The starting design was an 89-residue minibinder against a DUF1971 domain-containing protein from an unclassified Symbiopectobacterium.

Target sequence: MMISIPENYIHKYASTFWSHDSLPELVLGIHASKPGVYGSLSVMQGAVSYQVFSAADAPMPDSETRIEAGAFWVMTPDQWQRIAPLTEDSYFMIDFFADPEVKLQGFGLNKVLNVVERGIE

Starting binder: NKALLMTPVLRWYQYLKILGKDPGATERQIDRAFANLIKALENLAADVPDQRPEIERAIRELKRAKREGAPIEEILRLARDFLRRMARQ

Predicted complex (target, then binder):
């Protein structure tokens, strides 16, 4: 594994496990983490697509990566991104990391993700 | 990175716990989740040399229990005890 997070970063937030039918709307759309917040996407069943976009309103991703059960993927900050389940049995979650000195405010995913203009799409 | 590699260990433990409570879970699902828990522990051991002997002992204990047919509750207990010990360090 060549991708990592900064050594001093600590765990800040964990999502619940999500399935194909339970994925929150904030994650279904193109979103960005708060500044400096890394994610670790863990896939327990099925497969998901990790997609990266050039802008919040981009019609197509610049890249897609298939993440299968048994794998995890580091989601770097400063990117417009989306997670799309690829199988009906998809089961996955995200852990979030940041500098210990960062104070994250808000409830649930709003602590780690920025609200995006999903409704315009 | 210890923080990053600890989270897959925790999440495979949690997933295995969910499977252990699910009457619909198959032996194949449980075997795969256990194998992935071991893989996550091996990745952690490679990244934290000063804690590697303790992690490798946990791997051996878990593998022995699985091979000897221990009920999933015993495997989960061993994994939980390891996670608690690591959290205190």
């Amino acid at each position: 594994m060549m991708i990592s997070i900064p050594e001093n970063y600590i765990h800040k937030y964990a999502s619940t496990f999500w399935s194909h039918d339970s994925l929150p709307e904030l994650v279904l759309g193109i979103h960005a983490s708060k500044p400096g917040v890394y994610g670790s996407l863990s896939v327990m069943q099925g497969a998901v697509s990790y997609q990266v976009f050039s802008a919040a309103d981009a019609p197509m991703p610049d890249s897609e990566t298939r993440i299968e059960a048994g794998a995890f993927w580091v989601m770097t900050p400063d990117q417009w991104q989306r997670i799309a389940p690829l199988t009906e049995d998809s089961y996955f979650m995200i852990d979030f990391f940041a500098d210990p000195e960062v104070k994250l405010q808000g409830f649930g995913l709003n602590k780690v993700l920025n609200v995006v203009e999903r409704g315009i799409e | 990175n210890k923080a990053l590699l600890m989270t897959p260990v925790l999440r495979w433990y949690q997933y295995l716990k969910i499977l252990g409570k699910d009457p619909g879970a198959t032996e194949r699902q449980i075997d795969r989740a256990f194998a992935n828990l071991i893989k996550a522990l091996e990745n952690l051991a490679a990244d934290v040399p000063d804690q590697r002997p303790e992690i490798e002992r946990a791997i051996r204990e878990l593998k022995r229990a699985k091979r000897e047919g221990a009920p999933i509750e015993e495997i989960l207990r061993l994994a939980r005890d390891f996670l608690r010990r690591m959290a205190r360090q």

All structures and effects on binding here are a prediction model's best guesses, and none was measured.

The binder's first helix lay across the target's strands. Just ahead of it, binder N1 hydrogen-bonded to the backbone of target I5 and P6. Binder A3, L4, L5, T7 and P8 covered a largely hydrophobic patch around target F72, V74 and F97, and binder R11 formed a salt bridge with target D95. Further along, binder W12 and Y15 both met target M44, while binder Q14 and I18 rested against target F17.

## Variant 1: positions 3, 14, 15 and 36

In A3→S + Q14→D + Y15→R + N36→R, the alanine had touched target F97, the glutamine F17, and the tyrosine M44, Q45 and Y91, while the asparagine had grazed G70. The variant scored far below the starting design. It had no reliable pose, so contacts could not explain the drop, though new charges beside hydrophobic target residues may have contributed.

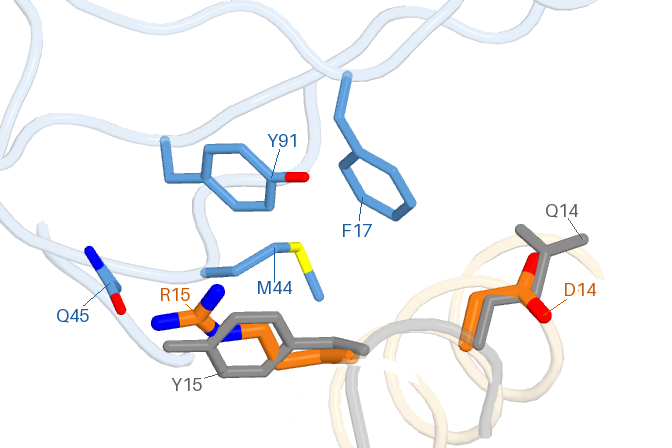
Y15→R and Q14→D laid onto the starting pose near target F17, M44, Q45 and Y91, with old side chains gray, new ones orange and target residues blue. Only one of the repeated predictions is pictured each time, with dashes for its possible hydrogen bonds; the text follows the consensus of the predictions, so the two can differ.

## Variant 2: positions 3, 14, 15 and 18

A3→M + Q14→N + Y15→P + I18→E changed three of the same residues, plus the isoleucine against target F17. The predicted effect was strongly negative. Again the binder could not be placed with confidence. Proline may have disturbed the helix, but its effect was not isolated.

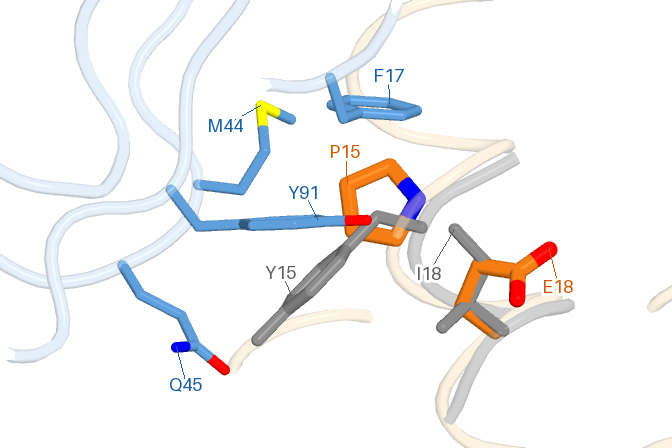
Y15→P and I18→E laid onto the starting pose near target F17, M44, Q45 and Y91.

## Variant 3: positions 5 and 15

L5→M + Y15→I replaced a leucine on target F72 and the tyrosine that hydrogen-bonded to target Q45. The pair was predicted to weaken binding greatly, and no dependable pose emerged. All three variants had removed Y15, which suggested a sensitive position.

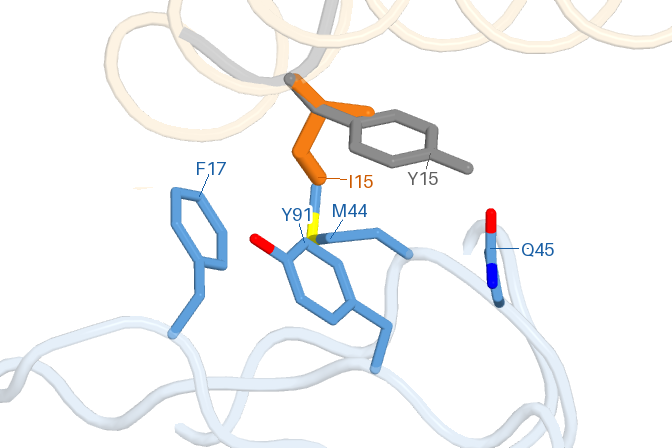
Y15→I laid onto the starting pose beside target F17, M44, Q45 and Y91.

## Variant 4: positions 15 and 47

Y15→F + D47→Y removed the tyrosine's hydroxyl and replaced a second-helix aspartate that had no lasting target contact. This scored above the starting design and became the best design so far. F15 still lay against target M44, Q45 and Y91, so the hydrogen bond to Q45 appeared dispensable. Y47 hydrogen-bonded to target E7, binder N1 gained bonds to target E7 and Y9, and binder K39 bonded to the backbone of target G70. Either mutation could have supplied the gain.

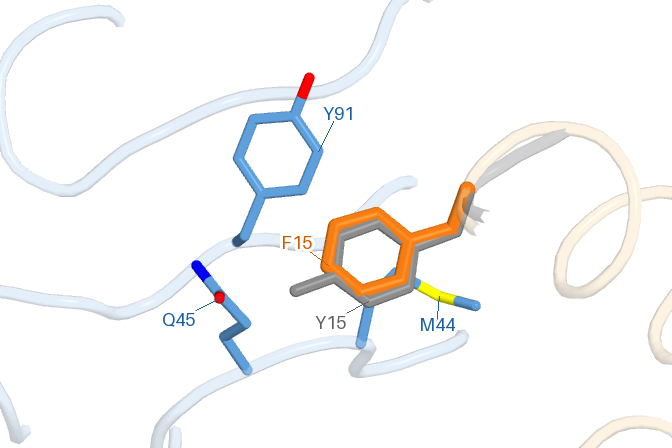
Y15→F beside target M44, Q45 and Y91.

## Variant 5: positions 3, 8 and 43

Before A3→L + P8→V + N43→Q, the alanine touched target F97 and the proline F72, while the asparagine had no regular partner. The combination was predicted to strengthen binding and was carried forward. In a shifted pose, L3 reached target I10 as well as F97, V8 stayed on F72, and Q43 met F72 and hydrogen-bonded to its backbone. Fuller hydrophobic coverage and a helix freed of proline were both plausible reasons.

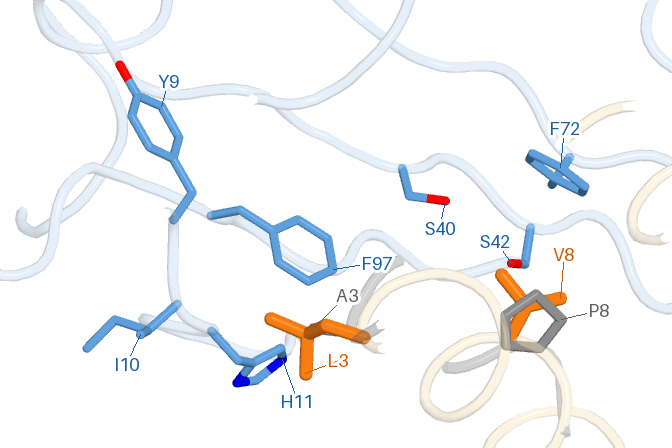
A3→L and P8→V among target residues including I10, F72 and F97.

## Variant 6: positions 36 and 44

N36→M + L44→A altered the second helix, where the asparagine had touched target A69 and G70, and the leucine F72. The pair was predicted to be harmless but no help, and was not kept. Both new residues retained those partners, suggesting some tolerance here.

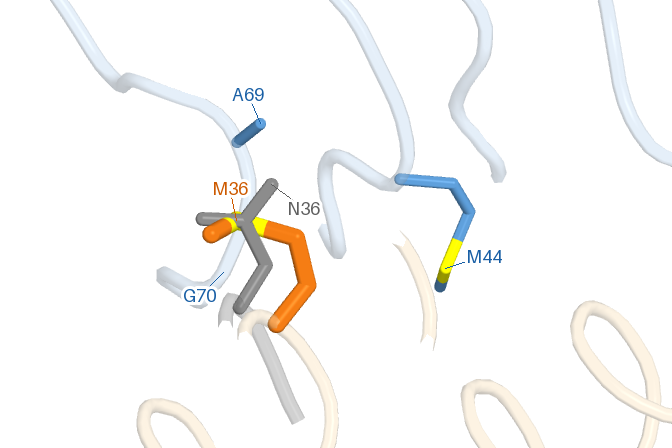
N36→M near target M44, A69 and G70.

## Variant 7: positions 8, 15 and 36

In V8→T + F15→I + N36→A, the valine had touched target F72, the phenylalanine F17, M44, Q45 and Y91, and the asparagine A69 and G70. The variant scored far below the best design so far. The pose moved, I15 kept only target M44 and Y91, and binder A40 lost its backbone hydrogen bond with target G70. A short, branched side chain probably could not span the ring's site, though the other mutations may have shared the cost.

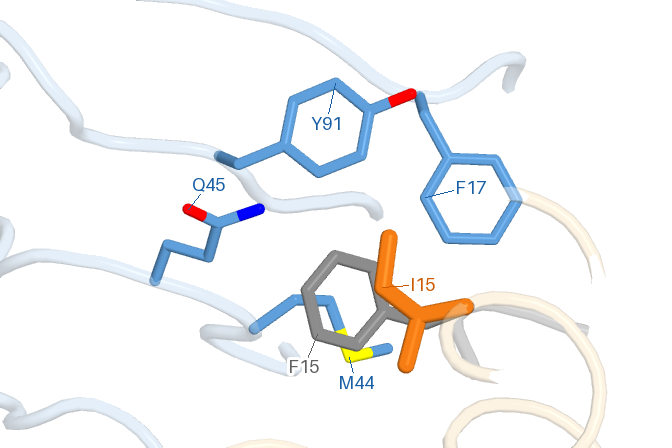
F15→I beside target F17, M44, Q45 and Y91.

## Variant 8: positions 8, 15, 36 and 39

V8→T + F15→L + N36→R + K39→R changed the same positions and a lysine lying against target G70. It was predicted to be very harmful. Like isoleucine, L15 reached only target M44 and Y91. T8 scarcely met target F72, and R39 held no consistent contact. Poor reach at position 15 was again a likely factor, but both variants also put a polar threonine beside target F72.

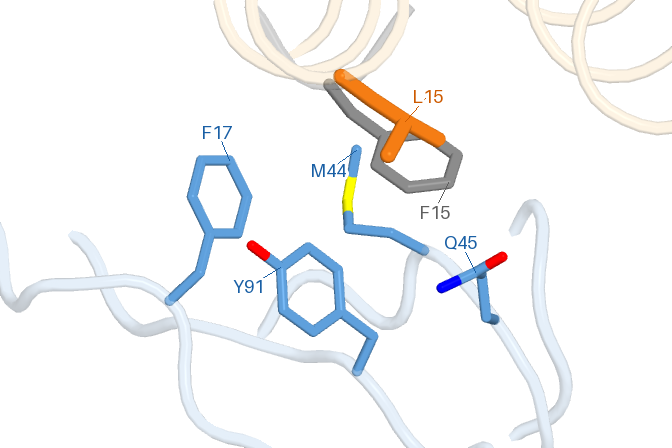
F15→L beside target F17, M44, Q45 and Y91.

## Variant 9: positions 1, 13, 18 and 41

N1→S + Y13→W + I18→E + L41→A replaced the asparagine bonded to the backbone of target I5, the isoleucine on target F17, and two residues without stable target contacts. The predicted effect was positive, making this the best design so far. S1 made a backbone hydrogen bond to target S4 and touched E7. E18 stayed against target F17 and added a hydrogen bond to Y91. These bonds may explain the gain, although W13 and A41, still off the interface, could have acted through the binder's fold.

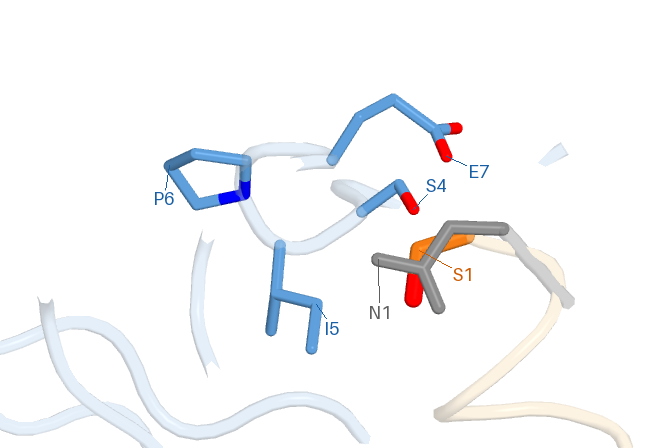
N1→S beside target S4, I5, P6 and E7.

## Variant 10: positions 11, 36 and 43

In R11→L + N36→Y + Q43→W, the arginine had lain against target M93 and paired with D95, the asparagine had touched G70, and the glutamine had only brushed F72. Together the mutations were predicted to weaken binding sharply. L11 touched target F17 and M93, and both new aromatics found contacts, but the salt bridge disappeared, as did the bond from binder K39 to target G70. Added hydrophobic contact apparently could not replace these polar links.

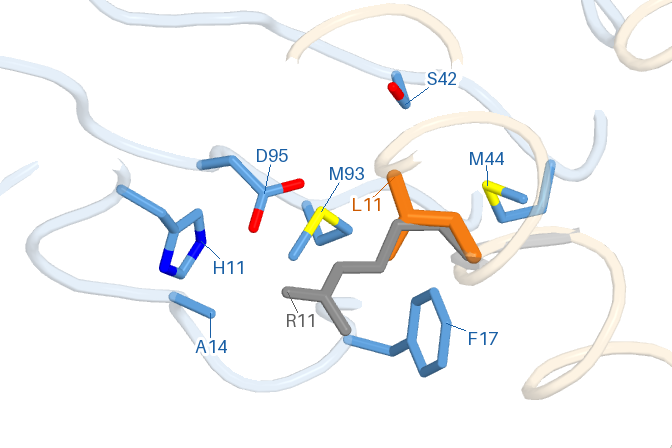
R11→L among target residues including F17, M93 and D95.

## Variant 11: positions 12, 14 and 18

W12→I + Q14→Y + E18→F replaced the tryptophan spanning target V43, M44 and G70, the glutamine on F17, and the glutamate bonded to Y91. The result scored far below the best design so far. I12 touched only target M44, Y14 stayed on F17, and F18 merely grazed Y91. Binder K39 also lost its bond to target G70. Reduced coverage at position 12 and the missing hydrogen bonds were likely contributors.

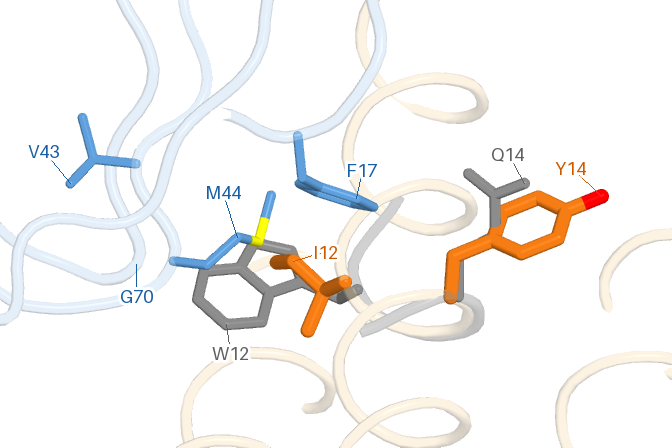
W12→I and Q14→Y near target F17, V43, M44 and G70.

## Variant 12: positions 1, 12 and 18

S1→F + W12→Y + E18→V changed the serine beside target S4 and E7, along with the same tryptophan and glutamate. A large negative effect was predicted. Yet Y12 kept the tryptophan's partners and hydrogen-bonded to the backbone of target V43, G70 and A71, while F1 found new contacts. The cost may have come from V18 losing touch with the target or binder K39 losing its hydrogen bond, but the contacts gave no clear answer.

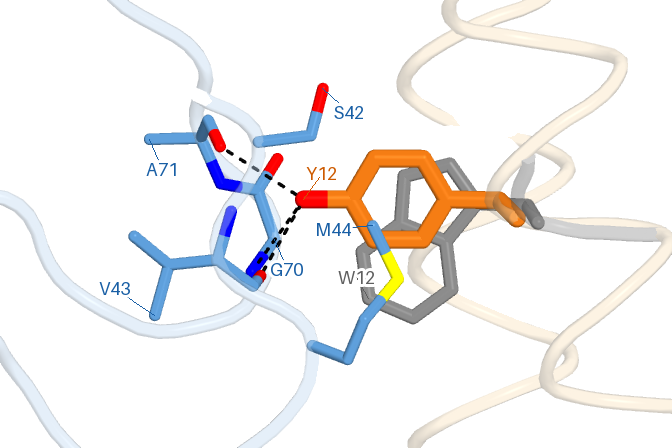
W12→Y beside target S42, V43, M44, G70 and A71.

## Variant 13: positions 12 and 41

W12→K + A41→M exchanged the tryptophan on target V43, M44 and G70 and an alanine outside the interface. This was predicted to be harmful, though less so than the previous two variants. K12 retained target M44 and G70 but not V43, and the binder's K39 hydrogen bond was lost again. Since M41 remained off the interface, losing the broad ring was the likelier cause.

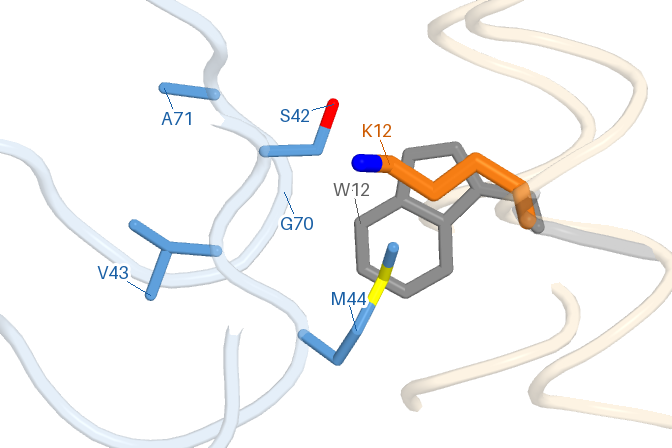
W12→K beside target S42, V43, M44, G70 and A71.

## Variant 14: positions 4, 12 and 18

L4→M + W12→L + E18→Y replaced the leucine on target I5, F72 and F97, the tryptophan over M44, and the glutamate on F17 and Y91. The set was predicted to weaken binding substantially. M4 added target S40 and V74, but L12 kept only M44, Y18 had no lasting partner, and binder K39 lost its bond. Those losses probably outweighed any benefit at position 4.

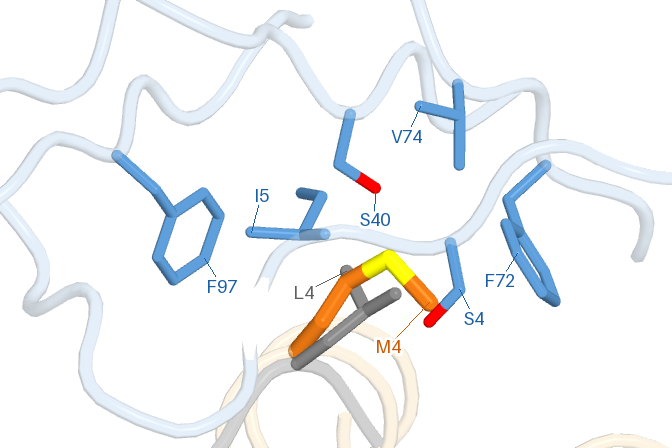
L4→M among target residues including I5, S40, F72, V74 and F97.

## Variant 15: positions 7, 12, 14 and 43

In T7→Y + W12→V + Q14→Y + Q43→L, the threonine had touched target D95 and F97, and the tryptophan V43, M44 and G70. The glutamines had met target F17 and, faintly, F72. The variant scored far below the best design so far. Y7 added target H11, but V12 reached only M44, and binder S1 and L3 lost contacts. A small residue at position 12 again seemed a poor fit, and the bulky Y7 may have displaced the binder's tip.

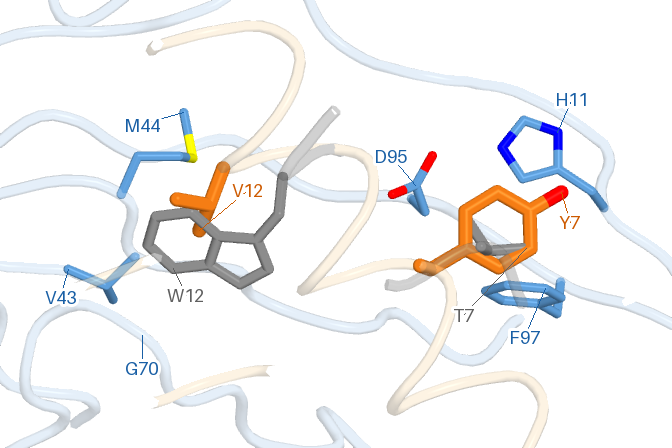
T7→Y and W12→V near target H11, V43, M44, G70, D95 and F97.

## Variant 16: positions 3, 14, 15 and 29

Before L3→N + Q14→D + F15→M + Q29→K, the leucine touched target I10 and F97, and the phenylalanine M44, Q45 and Y91. Binder Q14 met target F17, and binder Q29 hydrogen-bonded to target Q45. The variant scored about level with the best design so far and was not kept. N3 bonded to the backbone of target Y9, D14 stayed on F17, and K29 just brushed Q45. M15 preserved the ring's contacts, suggesting that hydrophobic reach mattered more there than aromaticity.

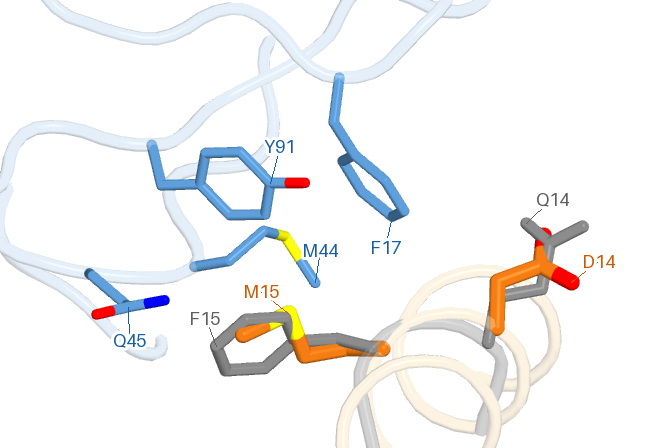
F15→M and Q14→D near target F17, M44, Q45 and Y91.

## The final design and what the target wants

Variant 9 was the best overall and scored far above the start. It carried N1→S + A3→L + P8→V + Y13→W + Y15→F + I18→E + L41→A + N43→Q + D47→Y.

Final binder: SKLLLMTVVLRWWQFLKELGKDPGATERQIDRAFANLIKAAEQLAAYVPDQRPEIERAIRELKRAKREGAPIEEILRLARDFLRRMARQ

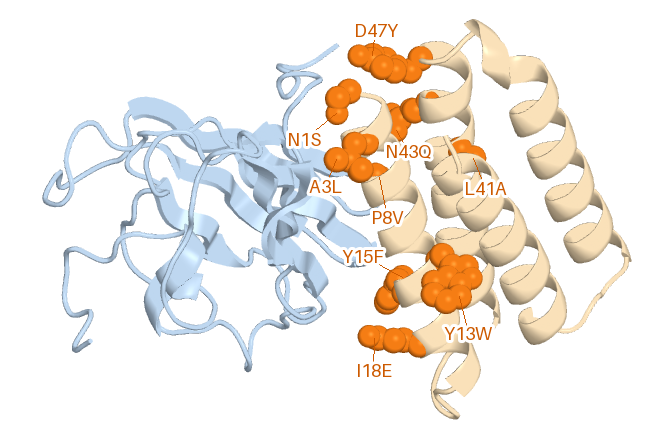
The final complex, with the target pale blue, the binder pale orange and side chains that differ from the start as orange spheres.

The predictions favored a helix with hydrophobic side chains at binder positions 4, 5 and 8 around target F72, leucine at 3 and threonine at 7 beside target F97, and arginine at 11 paired with target D95. They favored tryptophan at 12 across target V43, M44 and G70, and phenylalanine at 15 reaching target M44, Q45 and Y91. Methionine at 15 and asparagine at 3 were tolerated in one combination. Around this core, the best design made hydrogen bonds from binder S1, E18, Q29, K39 and Y47.

The predictions disfavored variants that replaced binder R11 or W12, put isoleucine, leucine, proline or arginine at 15, or traded E18 for a hydrophobic or aromatic residue, even when contacts grew elsewhere. Because every variant combined mutations, these preferences for single positions remain inferences.